# A computed antibody interface on a MoaD/ThiS family protein

## The target and its site

The target was a MoaD/ThiS family protein from a Peptococcaceae bacterium, possibly one domain of it. Proteins of this family are small sulfur carriers.

Target sequence: MKVLVKFFVFDLPPGFADAELELPEGSVVKDVLDACLDLLEQRNVTMDVNELKTATVMVNNKWSDADDPVADGDTVSIIRPMDGG

The binder was an antibody Fv with a heavy chain (HC) and a light chain (LC). Residues tagged HC or LC belong to the binder, and untagged residues belong to the target. Numbering is sequential along each chain, not an antibody scheme.

Starting binder, VH then VL: VH: QVQLPESGPRLVKPSETLSLTCSVSGESIDENGLGWTWIRQHPGKGLEWIGNILTNGRTSYSPSLKTRLTISIDTSKNQFYLRLNSATAADTAVYYCARLIFEIGPGDRYRISLDVWGQGTTVTVSS VL: DIVMTQSPLSLPVTPGEPASISCRSSQSLVDNYGNSLLDWYLQKPGQSPQLLIYLASKRFSGVPDRFSGSGSGTYFTLKISRVEAEDVGVYYCMQSLRTPFTFGQGTKVEIK

Co-folded model of the target and the binder:
Amino acid sequence: MKVLVKFFVFDLPPGFADAELELPEGSVVKDVLDACLDLLEQRNVTMDVNELKTATVMVNNKWSDADDPVADGDTVSIIRPMDGG
Amino acid sequence: QVQLPESGPRLVKPSETLSLTCSVSGESIDENGLGWTWIRQHPGKGLEWIGNILTNGRTSYSPSLKTRLTISIDTSKNQFYLRLNSATAADTAVYYCARLIFEIGPGDRYRISLDVWGQGTTVTVSS
Amino acid sequence: DIVMTQSPLSLPVTPGEPASISCRSSQSLVDNYGNSLLDWYLQKPGQSPQLLIYLASKRFSGVPDRFSGSGSGTYFTLKISRVEAEDVGVYYCMQSLRTPFTFGQGTKVEIK
Repeated sequence: MKVLVKFFVFDLPPGFADAELELPEGSVVKDVLDACLDLLEQRNVTMDVNELKTATVMVNNKWSDADDPVADGDTVSIIRPMDGG
Repeated sequence: QVQLPESGPRLVKPSETLSLTCSVSGESIDENGLGWTWIRQHPGKGLEWIGNILTNGRTSYSPSLKTRLTISIDTSKNQFYLRLNSATAADTAVYYCARLIFEIGPGDRYRISLDVWGQGTTVTVSS
Repeated sequence: DIVMTQSPLSLPVTPGEPASISCRSSQSLVDNYGNSLLDWYLQKPGQSPQLLIYLASKRFSGVPDRFSGSGSGTYFTLKISRVEAEDVGVYYCMQSLRTPFTFGQGTKVEIK
């Protein structure tokens, strides 16, 4: 299945924006986050792994948790953790 | 029309817990893309963000208050709450609840804003 | 924490004349999509704050077009093209890029 990932409030390189991921059927938000970590590493993007793993997530504009399911065609919005500064 | 009345004791003794309720009317507290926020304003001073709670229970707290602060939500009552333990005179302020909107629009535009505010409630911590 | 600094802190105005308020942040408020996460709020005397401008330049619903916001990055301006008596109050900028969300000190606009 395919999901579109949007990265909000991250220190990403200019022009680095959306990612399209192909994931197994039955995947959850955690699987999306893990695939994002792999993608960022492949593209040599430096990021705090814990920041991504603890990010606030929306699936189709609904606040979601790590164990929530994702479906083909979903948009997953990953927002930098809102704790601390 | 959405309204966010604040309620709770107006006088709190030092060392006691400051407890406030925000009652949301005109919409469901668990609607998508919303969060719920506490803000305070000390006498004659500016605005200070206290913290947020999202409908999935995720919270964000001001670092200066974090060790004393609990924000909670009860979707069945359409309310969210502020608890601030070990109150001192420095906690005397007007307390506001506000709606936090996270909205994603076309072309990767989005906002995080406080678009609806309660009327405010004054809490005095007597010395 | 992102520090927000407003100028001026007090702004006496004559009705019908323009007004301008600046807001400076200690770090860039631009996200990876180019949005500046900077809001302007007005607190009229005896009232709760109300949202005026979001994304640095977008007017909130019902806000008169005499209010305009501009800027990006670390420097932002709110302008009132012709001040009316109902525009008195304290204006605050706020950043929502990172928690803790932080406000400027406020700019008190008064009729002189």

Every structure and outcome here was computed, not measured; binding was judged from how favorably a model rated the interface.

The site combined a greasy surface (F8, V9, M58, W63, I79 and M82) with scattered charges: K6 and R80 positive, D11, D18 and D65 negative. In the starting model, the heavy chain covered W63 and reached K6 and F8 through CDR-H3. The light chain sat over F7, F8, D11 and M82.

## CDR-H3 at K6 and F8

Round 1 tested HC D108E in CDR-H3. When this change was put into the binder, predicted affinity for the target held, and the starting design stayed the current lead. HC D108 had formed a salt bridge with K6 while lying near the like-charged D18. HC E108 kept only the proximity to D18. The lost salt bridge would suggest a penalty, so the contacts don't explain the level result.

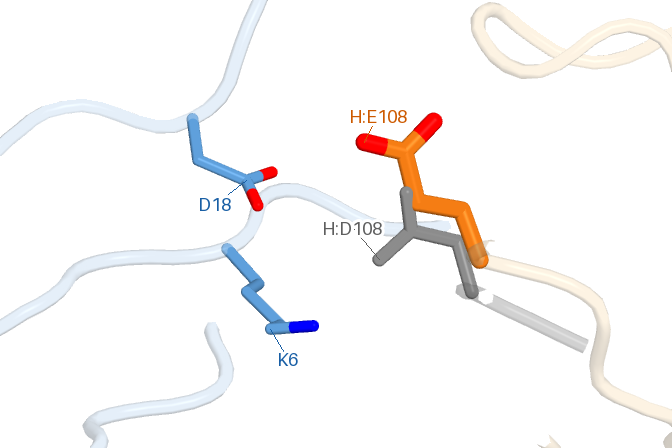
HC D108E near K6 and D18, with the old side chain in gray, the new one in orange and the target's residues in blue. Here and below, any dashes link polar atoms that lie close in one sampled model; the text goes by what most predictions agree on, which may be fewer bonds.

Round 2 combined HC E31N + HC T59L + HC Y110L. The variant's affinity probably rose above that of the current lead, and all three changes were carried forward. HC Y110 had packed on F8 and V9; HC L110 packed on F8 and I79. HC N31 touched nothing, as before, and HC L59 stayed at the margin near D83. An aliphatic side chain plausibly suited the greasy surface at position 110, but the three changes were never separated.

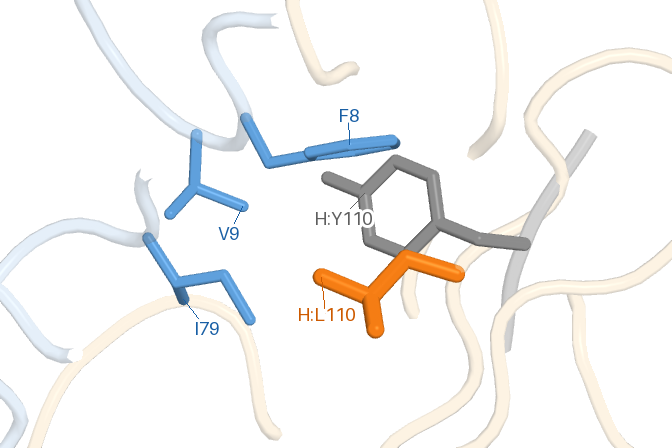
HC Y110L beside F8, V9 and I79.

## The light chain at V9 and R80

Round 3 tested LC D31E in CDR-L1. Once this variant was considered, binding was expected to stay level with the current lead, which was kept. Both side chains packed on V9. The change preserved the charge and added little length, which may be why little shifted.

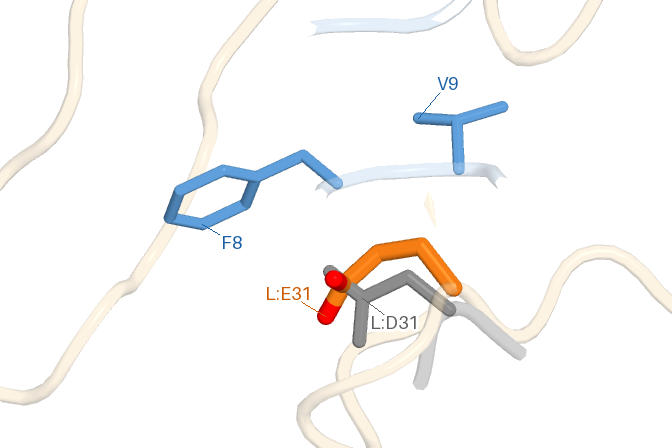
LC D31E beside F8 and V9.

Round 4 tested LC T99D in CDR-L3. Binding after this change was predicted to be far stronger, and LC D99 joined the current lead. LC T99 had packed on M82 and hydrogen-bonded to its backbone. LC D99 gave up both contacts for a salt bridge with R80. Since this was a single change, the gain belongs to it, and the pairing of opposite charges is the likely reason.

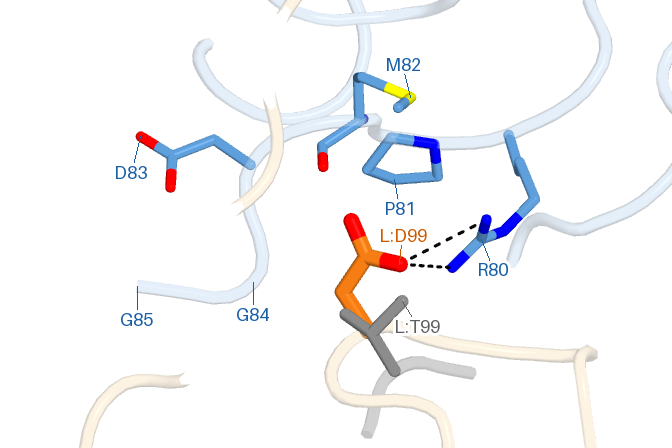
LC T99D beside R80 and the P81–G85 stretch.

## The W63 loop and the light-chain loops

Round 5 combined HC N32R + HC G33S, both in CDR-H1, with LC N32S in CDR-L1. When these changes were put into the binder, predicted affinity held, and the current lead was unchanged. HC R32 added salt bridges with D65 and D68, and HC S33 gained a hydrogen bond to the backbone of N61. Meanwhile HC T55 lost its hydrogen bond to W63 and HC N56 its packing there. The new polar contacts may have been offset by those losses.

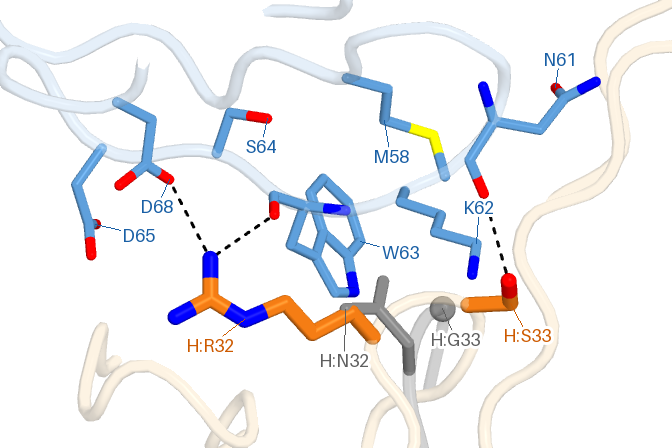
HC N32R and HC G33S around M58, N61, K62, W63, D65 and D68.

Round 6 combined HC T55Y + LC L97Q + LC D99N. The variant's affinity probably sank far below that of the current lead, which was retained. HC Y55 packed on W63 in place of a hydrogen bond. LC Q97 still packed on V9 but lost its backbone hydrogen bond to R80. LC N99 returned to M82 without the R80 salt bridge. Losing the negative charge at LC 99 may have contributed, though the round could not isolate it.

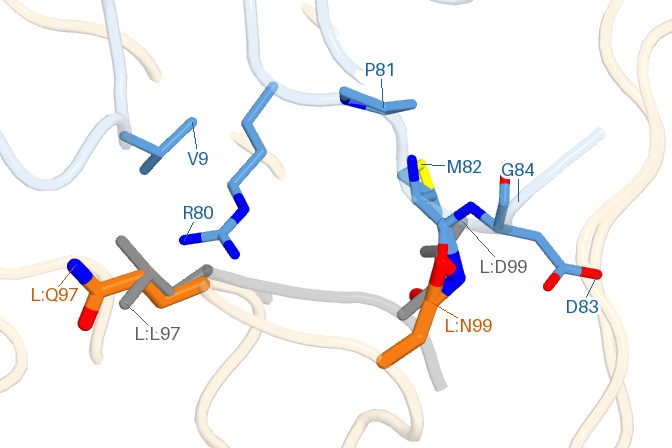
LC D99N and LC L97Q beside V9, R80, M82 and D83.

Round 7 tested LC N32S alone. Once this variant was considered, binding was expected to stay level with the current lead, which stood. LC N32 had hydrogen-bonded to the backbone of F7 and F10 and packed on F8; LC S32 kept these contacts and also reached the backbone of F8. A small polar side chain apparently sufficed.

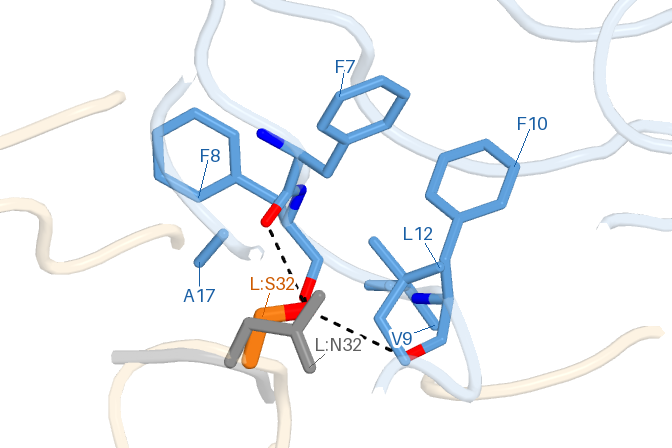
LC N32S beside F7, F8 and F10.

## CDR-H2, CDR-L1 and the outer part of CDR-H3

Round 8 combined HC L54D + HC R58Q, both in CDR-H2, with LC Y33M in CDR-L1. Binding after these changes was predicted to be far weaker, and the current lead was kept. HC L54 had packed on W63 and M82, whereas HC D54 held no steady contact. HC Q58 lost the hydrogen bonds that HC R58 had made to the backbone of T54 and A55. LC M33 still packed on F8 and A17 but lost the tyrosine's hydrogen bonds to D18 and the backbone of A17. The combined loss of greasy and polar contacts fits the result, without showing which change mattered most.

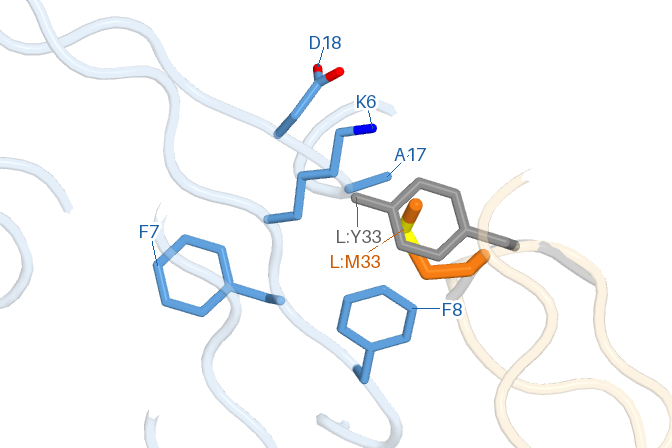
LC Y33M beside K6, F8, A17 and D18.

Round 9 tested HC R109E in CDR-H3. When this change was put into the binder, predicted affinity for the target fell, and HC R109 stayed in the current lead. Neither side chain had a steady target contact. Elsewhere, HC T55 lost its hydrogen bond to W63 and HC F102 its packing on I79, but nothing ties those shifts directly to the change. The cause remained unclear.

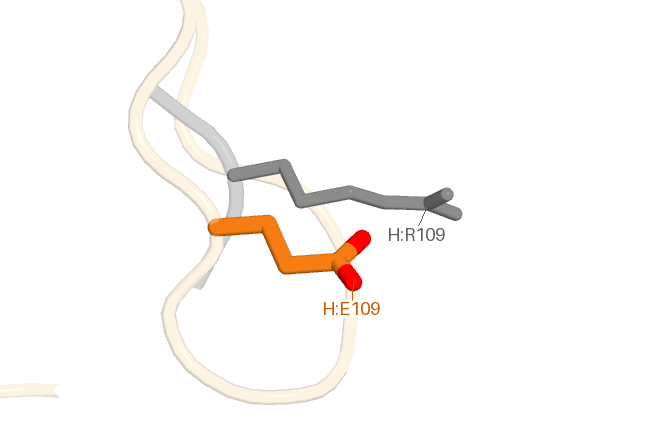
HC R109E, with no target residue close enough to be drawn.

## CDR-H1 at W63 and CDR-L3 at R80

Round 10 combined HC G33A + LC S96P + LC D99K. The variant's affinity probably sank far below that of the current lead, which was not replaced. HC A33 and LC P96 were peripheral, as the residues before them had been. LC K99 replaced the salt bridge with R80 by marginal contacts at P81, M82 and D83. Placing a positive charge near R80 was plausibly unfavorable, although the other two changes came with it.

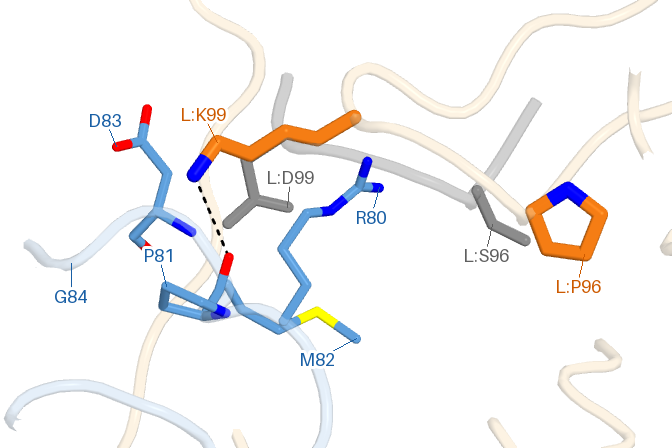
LC D99K and LC S96P beside R80, P81, M82 and D83.

Round 11 tested HC N32L in CDR-H1. Once this variant was considered, binding was expected to stay level with the current lead, which was kept. HC N32 had packed on K62 and W63 and hydrogen-bonded to the backbone of W63. HC L32 kept the packing and lost the hydrogen bond. The retained packing may have compensated.

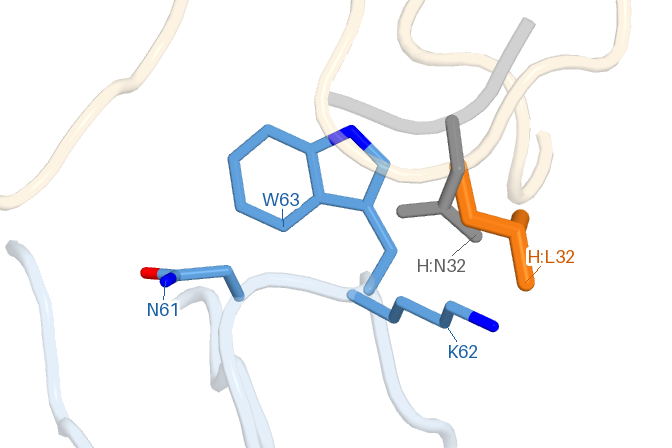
HC N32L beside N61, K62 and W63.

Round 12 combined HC G33P + HC F102K + LC L97Q. Binding after these changes was predicted to be far weaker, and none was adopted. HC P33 gained packing on M58 and W63, plus a backbone hydrogen bond to W63. HC K102 swapped the phenylalanine's contact with I79 for one with M82, and LC Q97 again lost the backbone hydrogen bond to R80. A charged lysine probably suited this greasy patch poorly, but its share of the drop was not isolated.

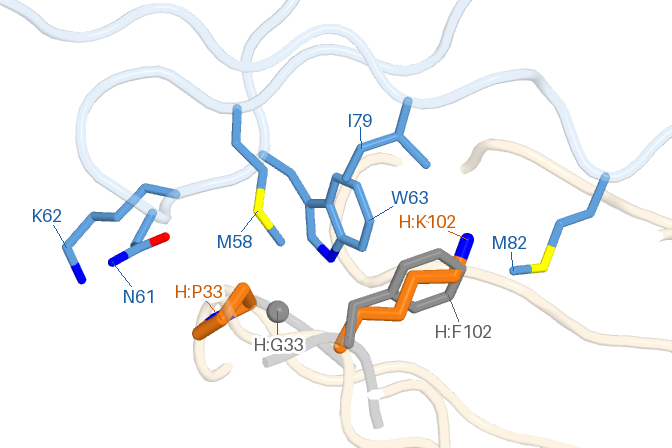
HC F102K and HC G33P around M58, W63, I79 and M82.

## The M82 edge, D11 and K6

Round 13 combined HC N56L + HC S60Y + LC R98M. When these changes were put into the binder, predicted affinity fell by a large margin, and the current lead stood. HC L56 still packed on W63, and HC Y60 gained packing on P81 and M82 and a hydrogen bond to T56. LC M98, however, lost both the salt bridge with D11 and the packing on V9. The lost charge pair is a plausible contributor, not a proven one.

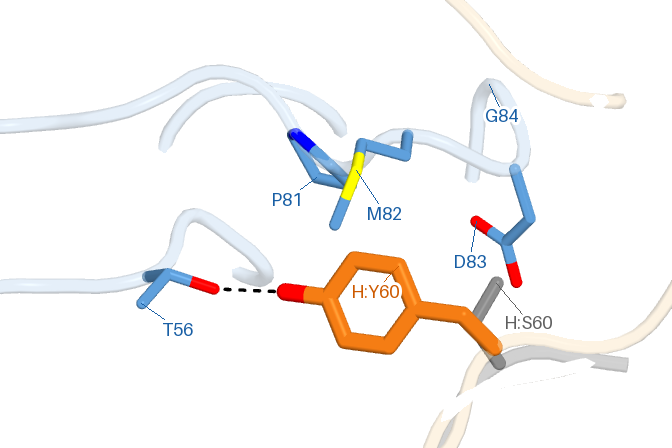
HC S60Y beside T56, P81 and M82.

Round 14 tested HC D108H. The variant's affinity probably sank far below that of the current lead, so HC D108 was retained. The aspartate had formed a salt bridge with K6 and packed on K6 and F8. HC H108 kept a hydrogen bond and packing at K6 but lost the salt bridge and the F8 contact. Histidine has no negative charge to offer K6, which probably explains much of the drop.

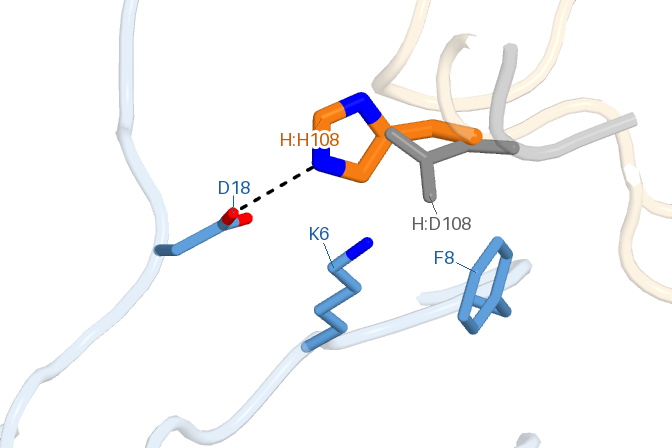
HC D108H beside K6, F8 and D18.

Round 15 combined HC G33S + HC R58N + LC L97F. Once this variant was considered, binding was expected to stay level with the current lead, which remained in place. HC N58 kept the packing on M82 but lost the arginine's hydrogen bonds to the backbone of T54 and A55. LC F97 still packed on V9 without the backbone hydrogen bond to R80. HC N56 gained a hydrogen bond to D65, which may have offset part of these losses.

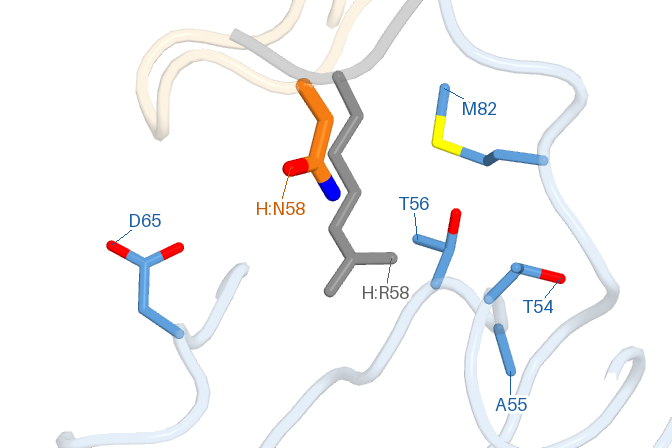
HC R58N beside T54, A55, D65 and M82.

## The resulting binder

The best design was the one standing after round 4: the starting binder with HC E31N + HC T59L + HC Y110L + LC T99D. Its predicted affinity was far above the start's, and its modelled interface was moderately confident.

Final binder, VH then VL: VH: QVQLPESGPRLVKPSETLSLTCSVSGESIDNNGLGWTWIRQHPGKGLEWIGNILTNGRLSYSPSLKTRLTISIDTSKNQFYLRLNSATAADTAVYYCARLIFEIGPGDRLRISLDVWGQGTTVTVSS VL: DIVMTQSPLSLPVTPGEPASISCRSSQSLVDNYGNSLLDWYLQKPGQSPQLLIYLASKRFSGVPDRFSGSGSGTYFTLKISRVEAEDVGVYYCMQSLRDPFTFGQGTKVEIK

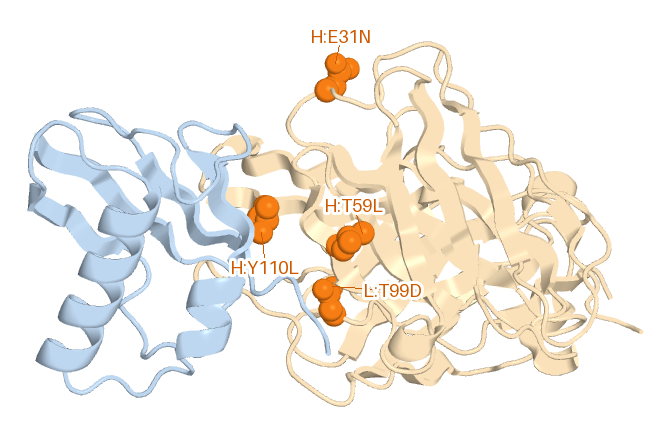
The whole final complex, with the target in pale blue, the binder in pale orange and the side chains that differ from the start as orange spheres.

## What this target wants from a binder

The predictions favored a negative charge at two places. At LC 99, opposite R80, aspartate far outperformed threonine, while asparagine and lysine appeared only in losing combinations. At HC 108, near K6, aspartate and glutamate ranked level, and histidine ranked far lower.

Greasy side chains suited the middle of the site. HC L54 and HC F102 covered W63 with M82 or I79, and HC L110 lay on F8 and I79. Charged replacements at HC 54 and HC 102 are best avoided, though both were tested only in combinations. At LC 97, leucine or phenylalanine over V9 looked safer than glutamine, with the same caveat.

LC Y33, near D18, and LC R98, paired with D11, are worth keeping, although neither was tested alone. HC R109 is also worth keeping: glutamate was predicted to be worse there, for reasons the contacts don't show.

Other positions offered freedom. HC 32 accepted asparagine or leucine, and arginine within a combination; LC 32 accepted asparagine or serine; and LC 31 accepted aspartate or glutamate. HC 33 tolerated serine in two combinations, while alanine and proline appeared only in losing ones. Added contacts at such positions did not reliably raise predicted affinity, so the predictions favor securing the charge pairs and the greasy center first.